User: The target is Defective in cullin neddylation protein, from Mucorales.
Target sequence: MYRYTFNYVKNKDQKCMDTETAVILWTMLLGDRFPVVHEFASFIQEKAPVKVINRDQWNSFLDFVSTDLSSYDESSACKL
Starting binder: GPPPPGYYSPAEFERAIARLERIVAQLPDEEGREFFRRQIRRVRRLGPRRVSRAFVQFLINLALAVREAEAQ

Folding the sequences together gives this model.
Amino acid sequence: MYRYTFNYVKNKDQKCMDTETAVILWTMLLGDRFPVVHEFASFIQEKAPVKVINRDQWNSFLDFVSTDLSSYDESSACKL
Amino acid sequence: GPPPPGYYSPAEFERAIARLERIVAQLPDEEGREFFRRQIRRVRRLGPRRVSRAFVQFLINLALAVREAEAQ
């Protein structure tokens, strides 16, 4: 579902998604499961550093947030 | 063995992270520096086999864009 979303929302001519759209979709699709998503969404909305997200960035974001949480080991990473 | 397509070798990973760290050090805003430092810690914890080139380059591009916007 997440990977296919890019095809539905990208600009047809540019093969990119508006960053504003990406933030909304990240929050909606991933935000409840992956808390780091809110951190990224807030930073990008506040700083507005980039205007569009390409397919590689869209796919790599899921990989990053899901791997970080799925490999998160309280005993090794956050024992403090 | 060689890294899978789309991923760094260990040496390339360290160079990419070092580049990102240098850019982050140039950011004038503490909030921005803290954000990227948190992401760098996460990336280092996961390592070059679990974090793609595309994602590290995304972070570098975000940091460069923030630096340019804040230099205005």
Every structure and every binding outcome discussed here is computed by a structure prediction model; no assay has measured any of them. The first edit is V43D, in the binder's helix 2. Is it an upgrade?

Advisor: No, a downgrade, and a large one by prediction. In the starting design, the binder's Val43 makes only a light contact with the target's Phe64. With Asp43, the model no longer places the binder on the target with confidence, so there are no new contacts to read. A likely reason is that a charged side chain is a poor neighbor for an aromatic ring such as Phe64. The starting design remains the running best.

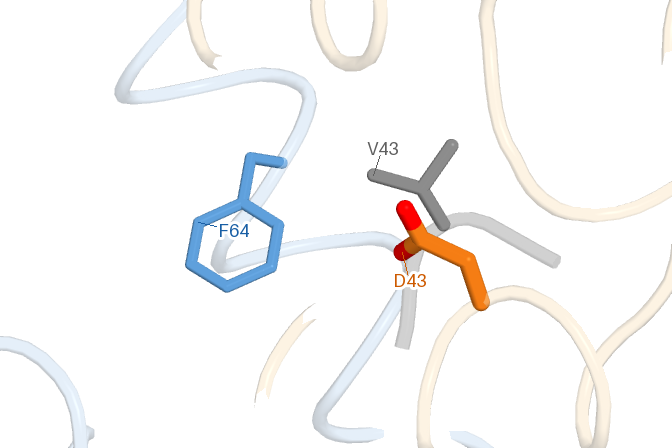
V43D beside the target's Phe64, with the old side chain in gray, the new one in orange and the target in blue. These views use one predicted model apiece and draw its polar contacts as dashes; the text counts only contacts that most of the models share.

User: Next is L46I, one turn further along helix 2. I would like to know how this variant compares with the running best in its affinity for the target.

Advisor: It outperforms the reference, according to the prediction. The binder's Leu46 lies against the target's Phe64 and Thr67. Ile46 keeps both contacts and adds the target's Asp68, while the binder's Phe58, itself unedited, now reaches the target's Trp26. Leu and Ile are equally greasy and similar in size, so the difference probably lies in shape: Ile branches closer to the backbone and may fit better here. L46I is carried forward, and the design that has it is the new running best.

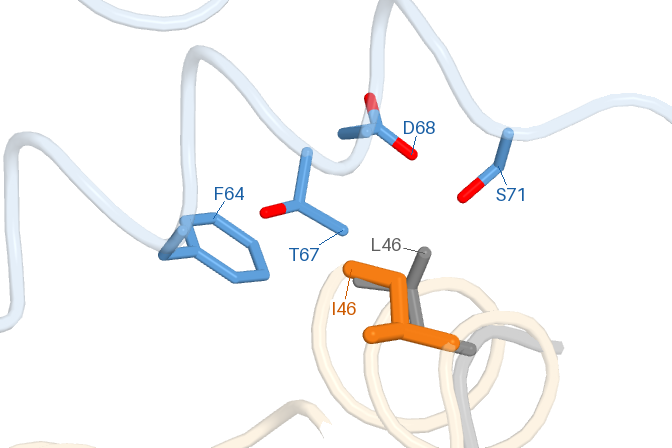
L46I against the target's Phe64, Thr67 and Asp68, with Ser71 nearby.

User: Now F58I, in helix 3. Would it strengthen how the binder grips the target?

Advisor: No, it is predicted to weaken the grip. In the running best, the binder's Phe58 touches the target's Trp26, Ile53 and Gln57. Ile58 keeps only Gln57. Ile is still hydrophobic, but it is smaller than Phe and has no aromatic ring, which probably explains why it covers less of this surface. Phe58 stays.

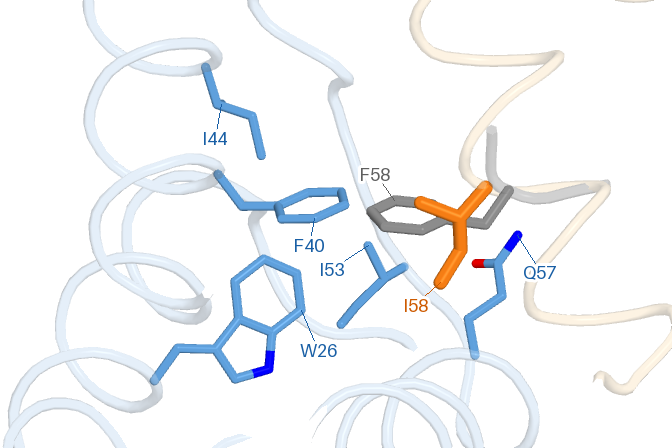
F58I near the target's Trp26, Ile53 and Gln57.

User: Take R50N, in the loop between helices 2 and 3. Does it reduce the binder's affinity for the target?

Advisor: No, the prediction leaves affinity about as it was. The binder's Arg50 rests against the target's Thr67, and the shorter Asn50 only grazes that residue. Since most of the contact goes and the outcome hardly moves, Arg50 probably contributes little to binding. The edit brings no gain, so the running best keeps Arg50.

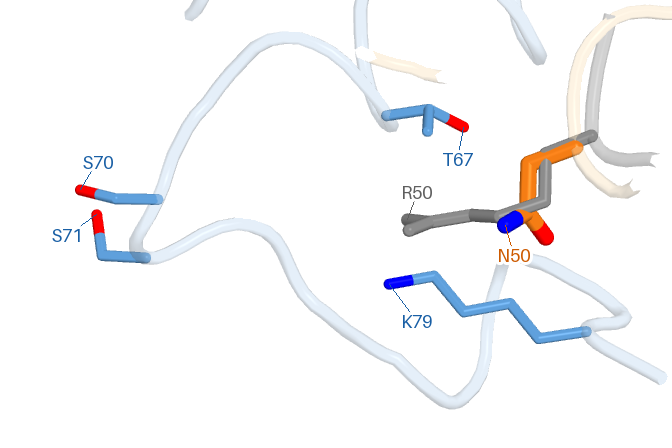
R50N near the target's Thr67, Ser70 and Ser71.

User: True or false: the R42A variant, edited in the middle of helix 2, binds the target less tightly than the running best does.

Advisor: True; it is predicted to bind less tightly. The binder's Arg42 does two jobs in the running best. It lies along the target's Val36, Phe64 and Asp68, and it forms salt bridges with the target's Glu39 and Asp68. Ala42 keeps only the contact with Phe64. The hydrogen bond between the binder's Gln39 and the target's Glu39 also disappears, although the binder's Leu62 picks up the target's Phe40. Ala is small and uncharged, so it can replace neither the reach nor the charge of Arg, which plausibly accounts for the loss. Arg42 is retained.

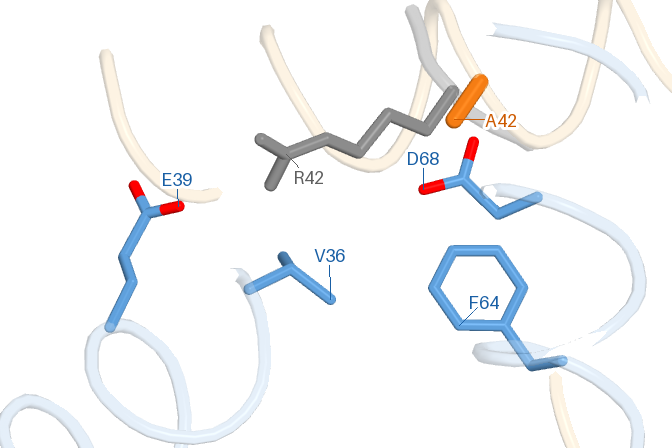
R42A beside the target's Val36, Glu39, Phe64 and Asp68.

User: F35Y changes a residue near the start of helix 2. What happens to binding in this variant?

Advisor: It likely goes down, and the predicted drop is large. The binder's Phe35 sits against the target's Glu39, Phe40 and Phe43. With Tyr35, the model finds no placement it can trust. Tyr keeps the aromatic ring and adds a hydroxyl group, so the likely problem is a polar group arriving where the binder had a purely hydrophobic side chain. Phe35 stays in the running best.

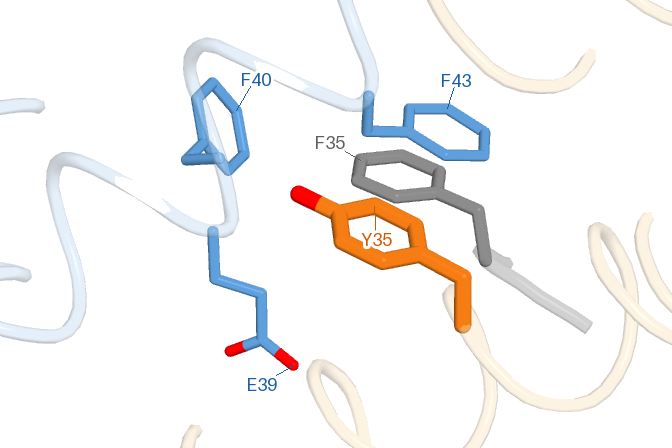
F35Y at the target's Glu39, Phe40 and Phe43.

User: The same swap can be made in helix 3, as F55Y. Is it an upgrade?

Advisor: No, a downgrade by prediction, though not described as a large one. The binder's Phe55 touches the target's Phe40, Ser60, Phe61 and Phe64. Tyr55 holds on to the last three but loses Phe40, and the binder's Phe58 loses the target's Trp26. As at position 35, the added hydroxyl may sit poorly among hydrophobic neighbors. The running best is unchanged.

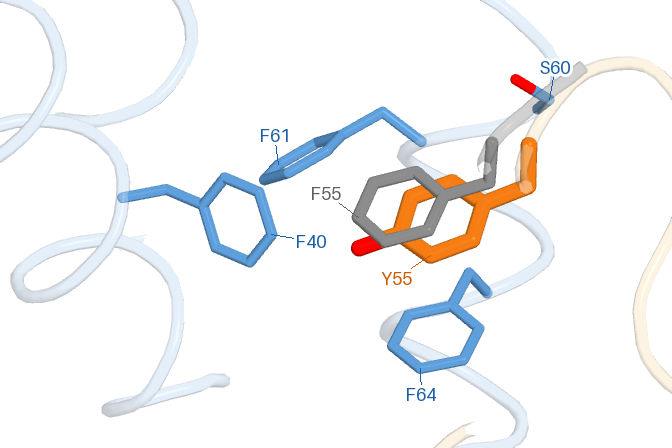
F55Y among the target's Phe40, Ser60, Phe61 and Phe64.

User: Further along helix 3 there is L62Y. How does this variant compare with the running best in its affinity for the target?

Advisor: It falls well short of the reference in the prediction. The contacts alone would suggest otherwise: the binder's Leu62 touches only the target's Val50, while Tyr62 reaches Phe43, Ile44, Pro49 and Val50. Against that, the binder's Phe58 loses the target's Trp26. Tyr is much bulkier than Leu, and fitting it in may cost more than its extra contacts return. Leu62 stays for now as part of the running best.

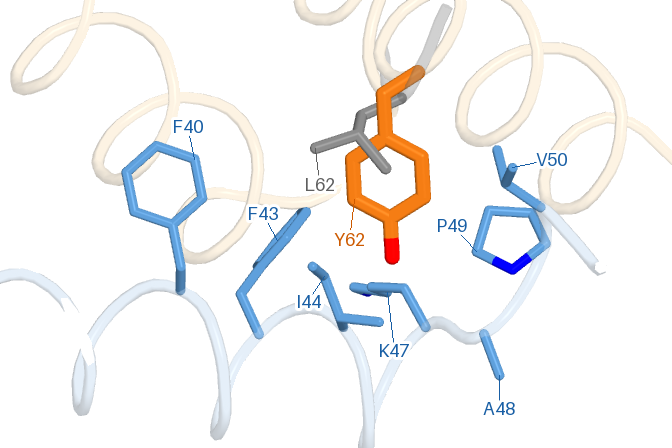
L62Y near the target's Phe43, Ile44, Pro49 and Val50.

User: Back in helix 2, would R45Y strengthen how the binder grips the target?

Advisor: No, binding is predicted to stay roughly where it was. The binder's Arg45 has only a marginal contact with the target's Asp68 in the running best. Tyr45 lies against the target's Leu69 and Tyr72 instead, and the binder's Arg42 also gains Leu69. Elsewhere, the binder's Arg50 loses the target's Thr67 and Phe58 loses Trp26. These gains and losses may simply offset each other. The edit is not carried forward.

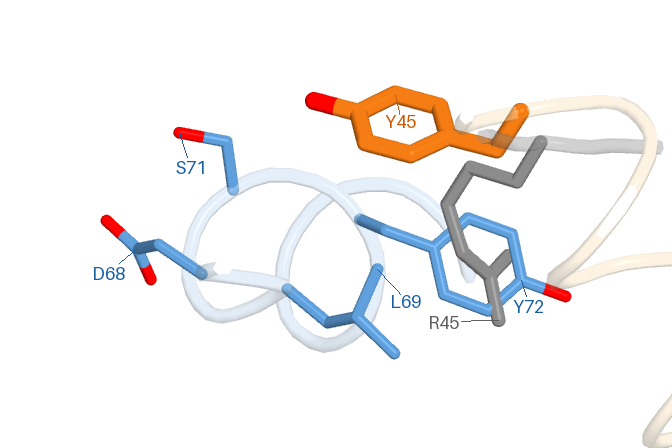
R45Y near the target's Asp68, Leu69 and Tyr72.

User: Position 50, in the loop, can also take an aromatic residue. Does R50Y reduce the binder's affinity for the target?

Advisor: No, the prediction leaves it as is. The binder's Arg50 lies against the target's Thr67, and Tyr50 barely meets it. Asn50 gave the same picture, with a weakened contact and a level outcome. A small polar side chain and a large aromatic one are both tolerated, so this loop position probably matters little to binding. Arg50 remains in the running best.

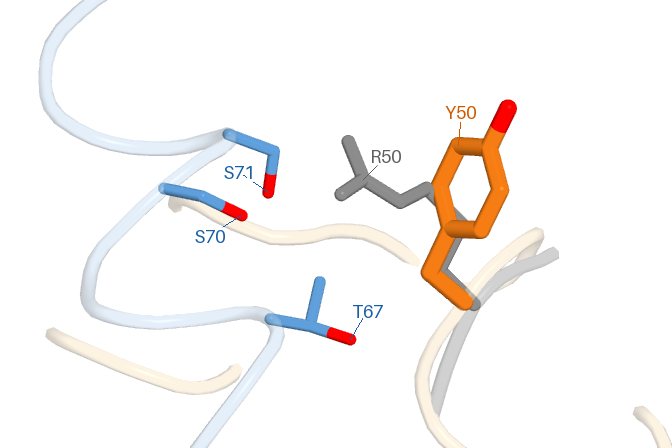
R50Y near the target's Thr67, Ser70 and Ser71.

User: True or false: the R42E variant, which reverses the charge in the middle of helix 2, binds the target less tightly than the running best does.

Advisor: True, it is expected to bind less tightly. The binder's Arg42 pairs with the target's Glu39 and Asp68 and also covers Val36 and Phe64. Glu42 keeps Phe64 but places its negative charge close to the target's Asp68, which is negative too. The hydrogen bond from the binder's Gln39 to the target's Glu39 is lost again, while the binder's Leu62 gains Phe40. Attraction giving way to repulsion is the likely reason. The running best keeps its Arg.

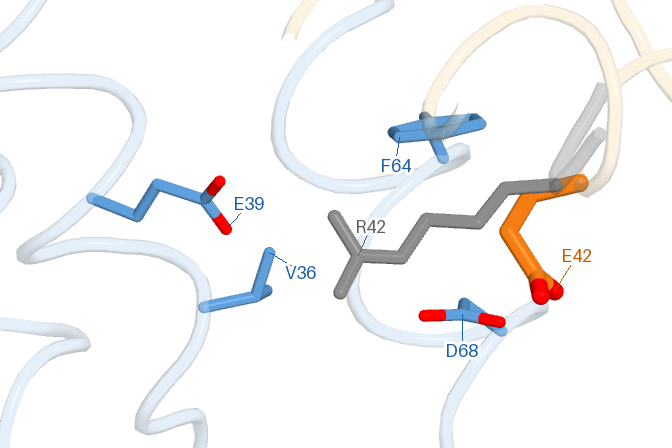
R42E facing the target's Val36, Glu39, Phe64 and Asp68.

User: R42Q leaves a polar side chain at that position but no charge. What happens to binding?

Advisor: It likely goes down, on the model's prediction. Gln42 still touches the target's Phe64 and Asp68, but it gives up Val36 and both of the salt bridges that Arg42 makes with the target's Glu39 and Asp68. The binder's Gln39 loses its hydrogen bond to Glu39 here as well. Polarity without a positive charge does not seem to be enough beside two acidic residues. Arg42 is kept.

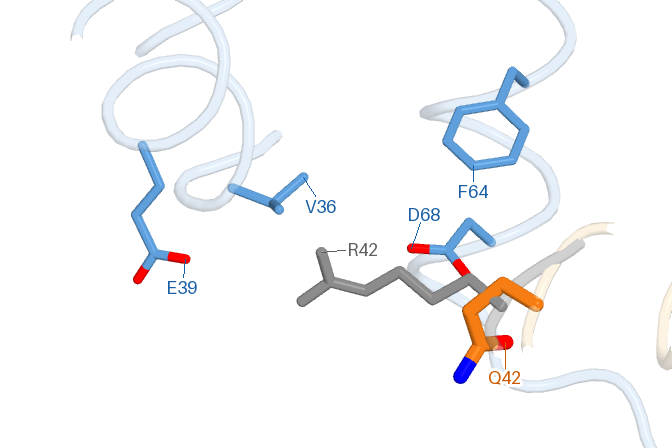
R42Q beside the target's Val36, Glu39, Phe64 and Asp68.

User: D29E lengthens an acidic side chain in the loop before helix 2. Is it an upgrade?

Advisor: No, more of a sidegrade in the prediction. The binder's Asp29 forms a salt bridge with the target's Lys47, and Glu29 forms the same one. Both side chains carry a negative charge, and the slightly longer reach of Glu appears to make no difference. The running best stays with Asp29.

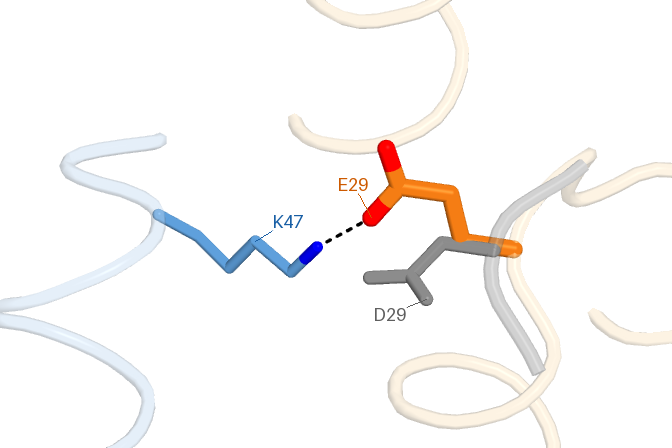
D29E paired with the target's Lys47.

User: Returning to position 35, how does the F35H variant compare with the running best in its affinity for the target?

Advisor: It falls far short of the reference, as predicted. Phe35 of the binder sits against the target's Glu39, Phe40 and Phe43, and with His35 the model again cannot settle the binder on the target with confidence. His, like Tyr, is aromatic but more polar than Phe. That both fail so heavily suggests that an aromatic ring is not sufficient here and that the side chain should also be nonpolar. Phe35 remains.

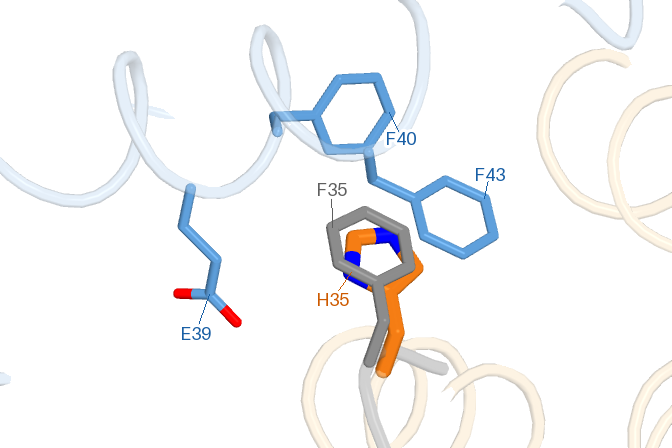
F35H at the target's Glu39, Phe40 and Phe43.

User: L62I is a gentler change in helix 3 than the earlier Tyr. Would it strengthen how the binder grips the target?

Advisor: Yes, it is predicted to strengthen binding. The binder's Leu62 touches the target's Val50, whereas Ile62 lies against Phe40 and Ile44. Ile is hydrophobic and about the size of Leu, so it can meet these greasy residues without the bulk that may have hurt Tyr62. L62I joins L46I, and the design with both becomes the running best.

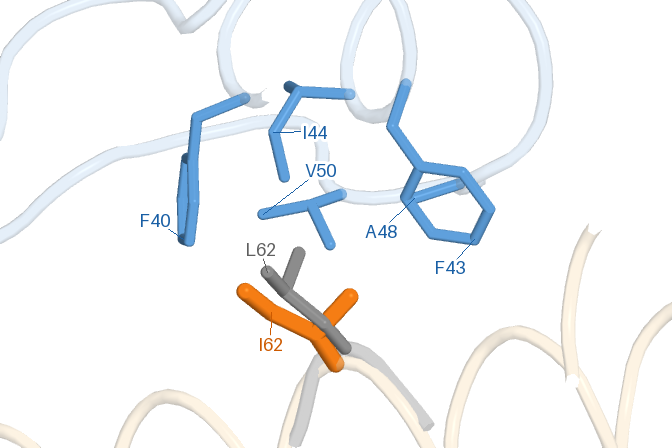
L62I near the target's Phe40, Ile44 and Val50.

User: E34R reverses a charge in helix 2. Does it reduce the binder's affinity for the target?

Advisor: No, affinity is predicted to stay as it is. Neither Glu34 nor Arg34 of the binder has a lasting contact with the target. Without a close partner on the target, a change of charge probably has little to act on. The running best keeps Glu34.

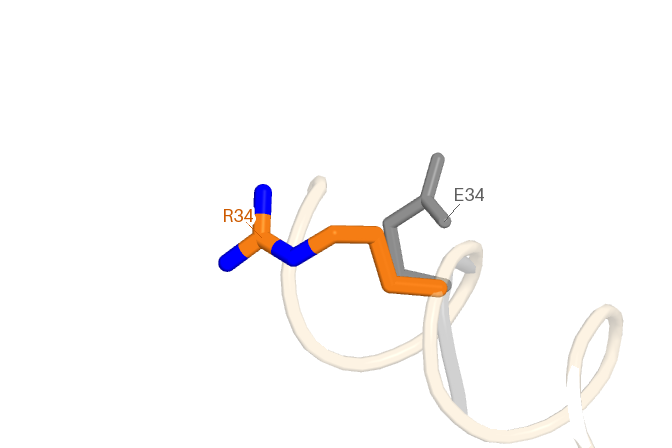
E34R, with no target residue close enough to be drawn.

User: True or false: the Q26E variant, edited in helix 1, binds the target less tightly than the running best does.

Advisor: False; binding is predicted to be roughly equal. The binder's Gln26 has no steady contact with the target, and neither does Glu26. The added negative charge seems to lie too far from the target to matter much. Gln26 stays.

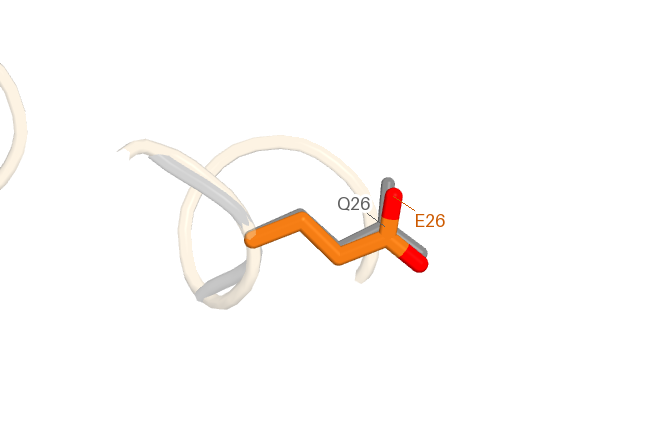
Q26E, with no target residue close enough to be drawn.

User: P28E sits in the loop just before Asp29. What happens to binding in this variant?

Advisor: It likely goes up, according to the prediction, but the contacts do not explain why. Neither Pro28 nor Glu28 of the binder touches the target steadily, and no contact changes elsewhere. Glu28 does add a negative charge next to Asp29, which pairs with the target's Lys47, so a weak longer-range attraction is possible, though only a guess. P28E is carried forward with L46I and L62I in the new running best.

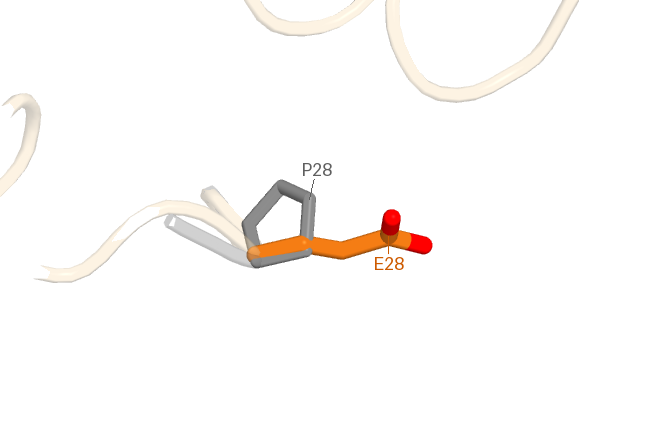
P28E, with no target residue close enough to be drawn.

User: R42M puts a long, hydrophobic side chain at position 42 of helix 2. Is it an upgrade?

Advisor: No, a downgrade by prediction. Met42 does well on hydrophobic contact: it keeps the target's Val36 and Phe64 and adds Leu69. What it loses is Arg42's pair of salt bridges with the target's Glu39 and Asp68, along with the hydrogen bond between the binder's Gln39 and Glu39. Ala, Glu, Gln and Met all lose these interactions and all do worse, which points to the positive charge of Arg as the feature that matters. The running best is unchanged.

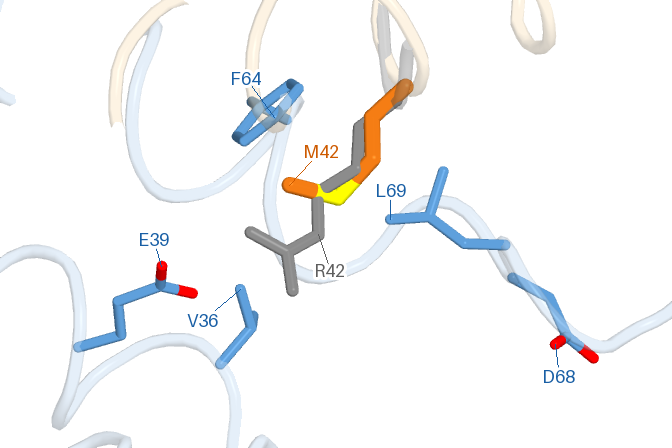
R42M beside the target's Val36, Glu39, Phe64, Asp68 and Leu69.

User: Which design is the best overall, and how does it compare with the start?

Advisor: It is the starting design with L46I, L62I and P28E, and its predicted binding is far better than the start's.
Best design: GPPPPGYYSPAEFERAIARLERIVAQLEDEEGREFFRRQIRRVRRIGPRRVSRAFVQFLINIALAVREAEAQ

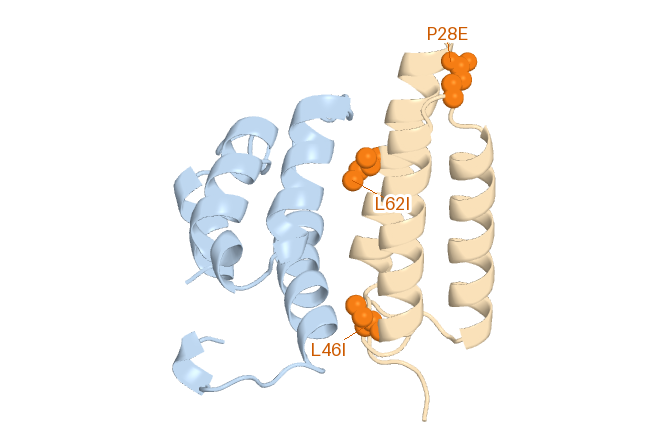
The whole complex of the best design, target in pale blue and binder in pale orange, with Glu28, Ile46 and Ile62 as orange spheres.

User: What does this target want from a binder?

Advisor: The predictions favor a hydrophobic core with charges placed around it. Three Phe residues of the binder carry much of that core. Phe35 meets the target's Phe40 and Phe43 and should stay strictly nonpolar, since Tyr and His both fail badly there. Phe55 meets Phe40, Phe61 and Phe64, and even Tyr costs something. Phe58 covers Trp26 and Ile53, where the smaller Ile falls short.

Positions 46 and 62 favor Ile over Leu, and the bulk of Tyr at 62 is best avoided. Position 43, next to the target's Phe64, should not carry an acid.

Position 42 calls for Arg, which pairs with the target's Glu39 and Asp68 while lying along Val36 and Phe64. No substitute tried there holds up, whether small, acidic, neutral or greasy. At position 29, Asp and Glu serve equally well against the target's Lys47; an uncharged residue is untested.

Positions 26, 34, 45 and 50 tolerate the changes tried, so they are reasonable places to adjust other properties of the binder. Glu at position 28 is favored for reasons the contacts do not show.

Finally, more contacts do not guarantee a better prediction: Tyr62 and Met42 both gain new ones and still lose. What a side chain gives up, and whether it suits its neighbors, matters as much as how much it touches.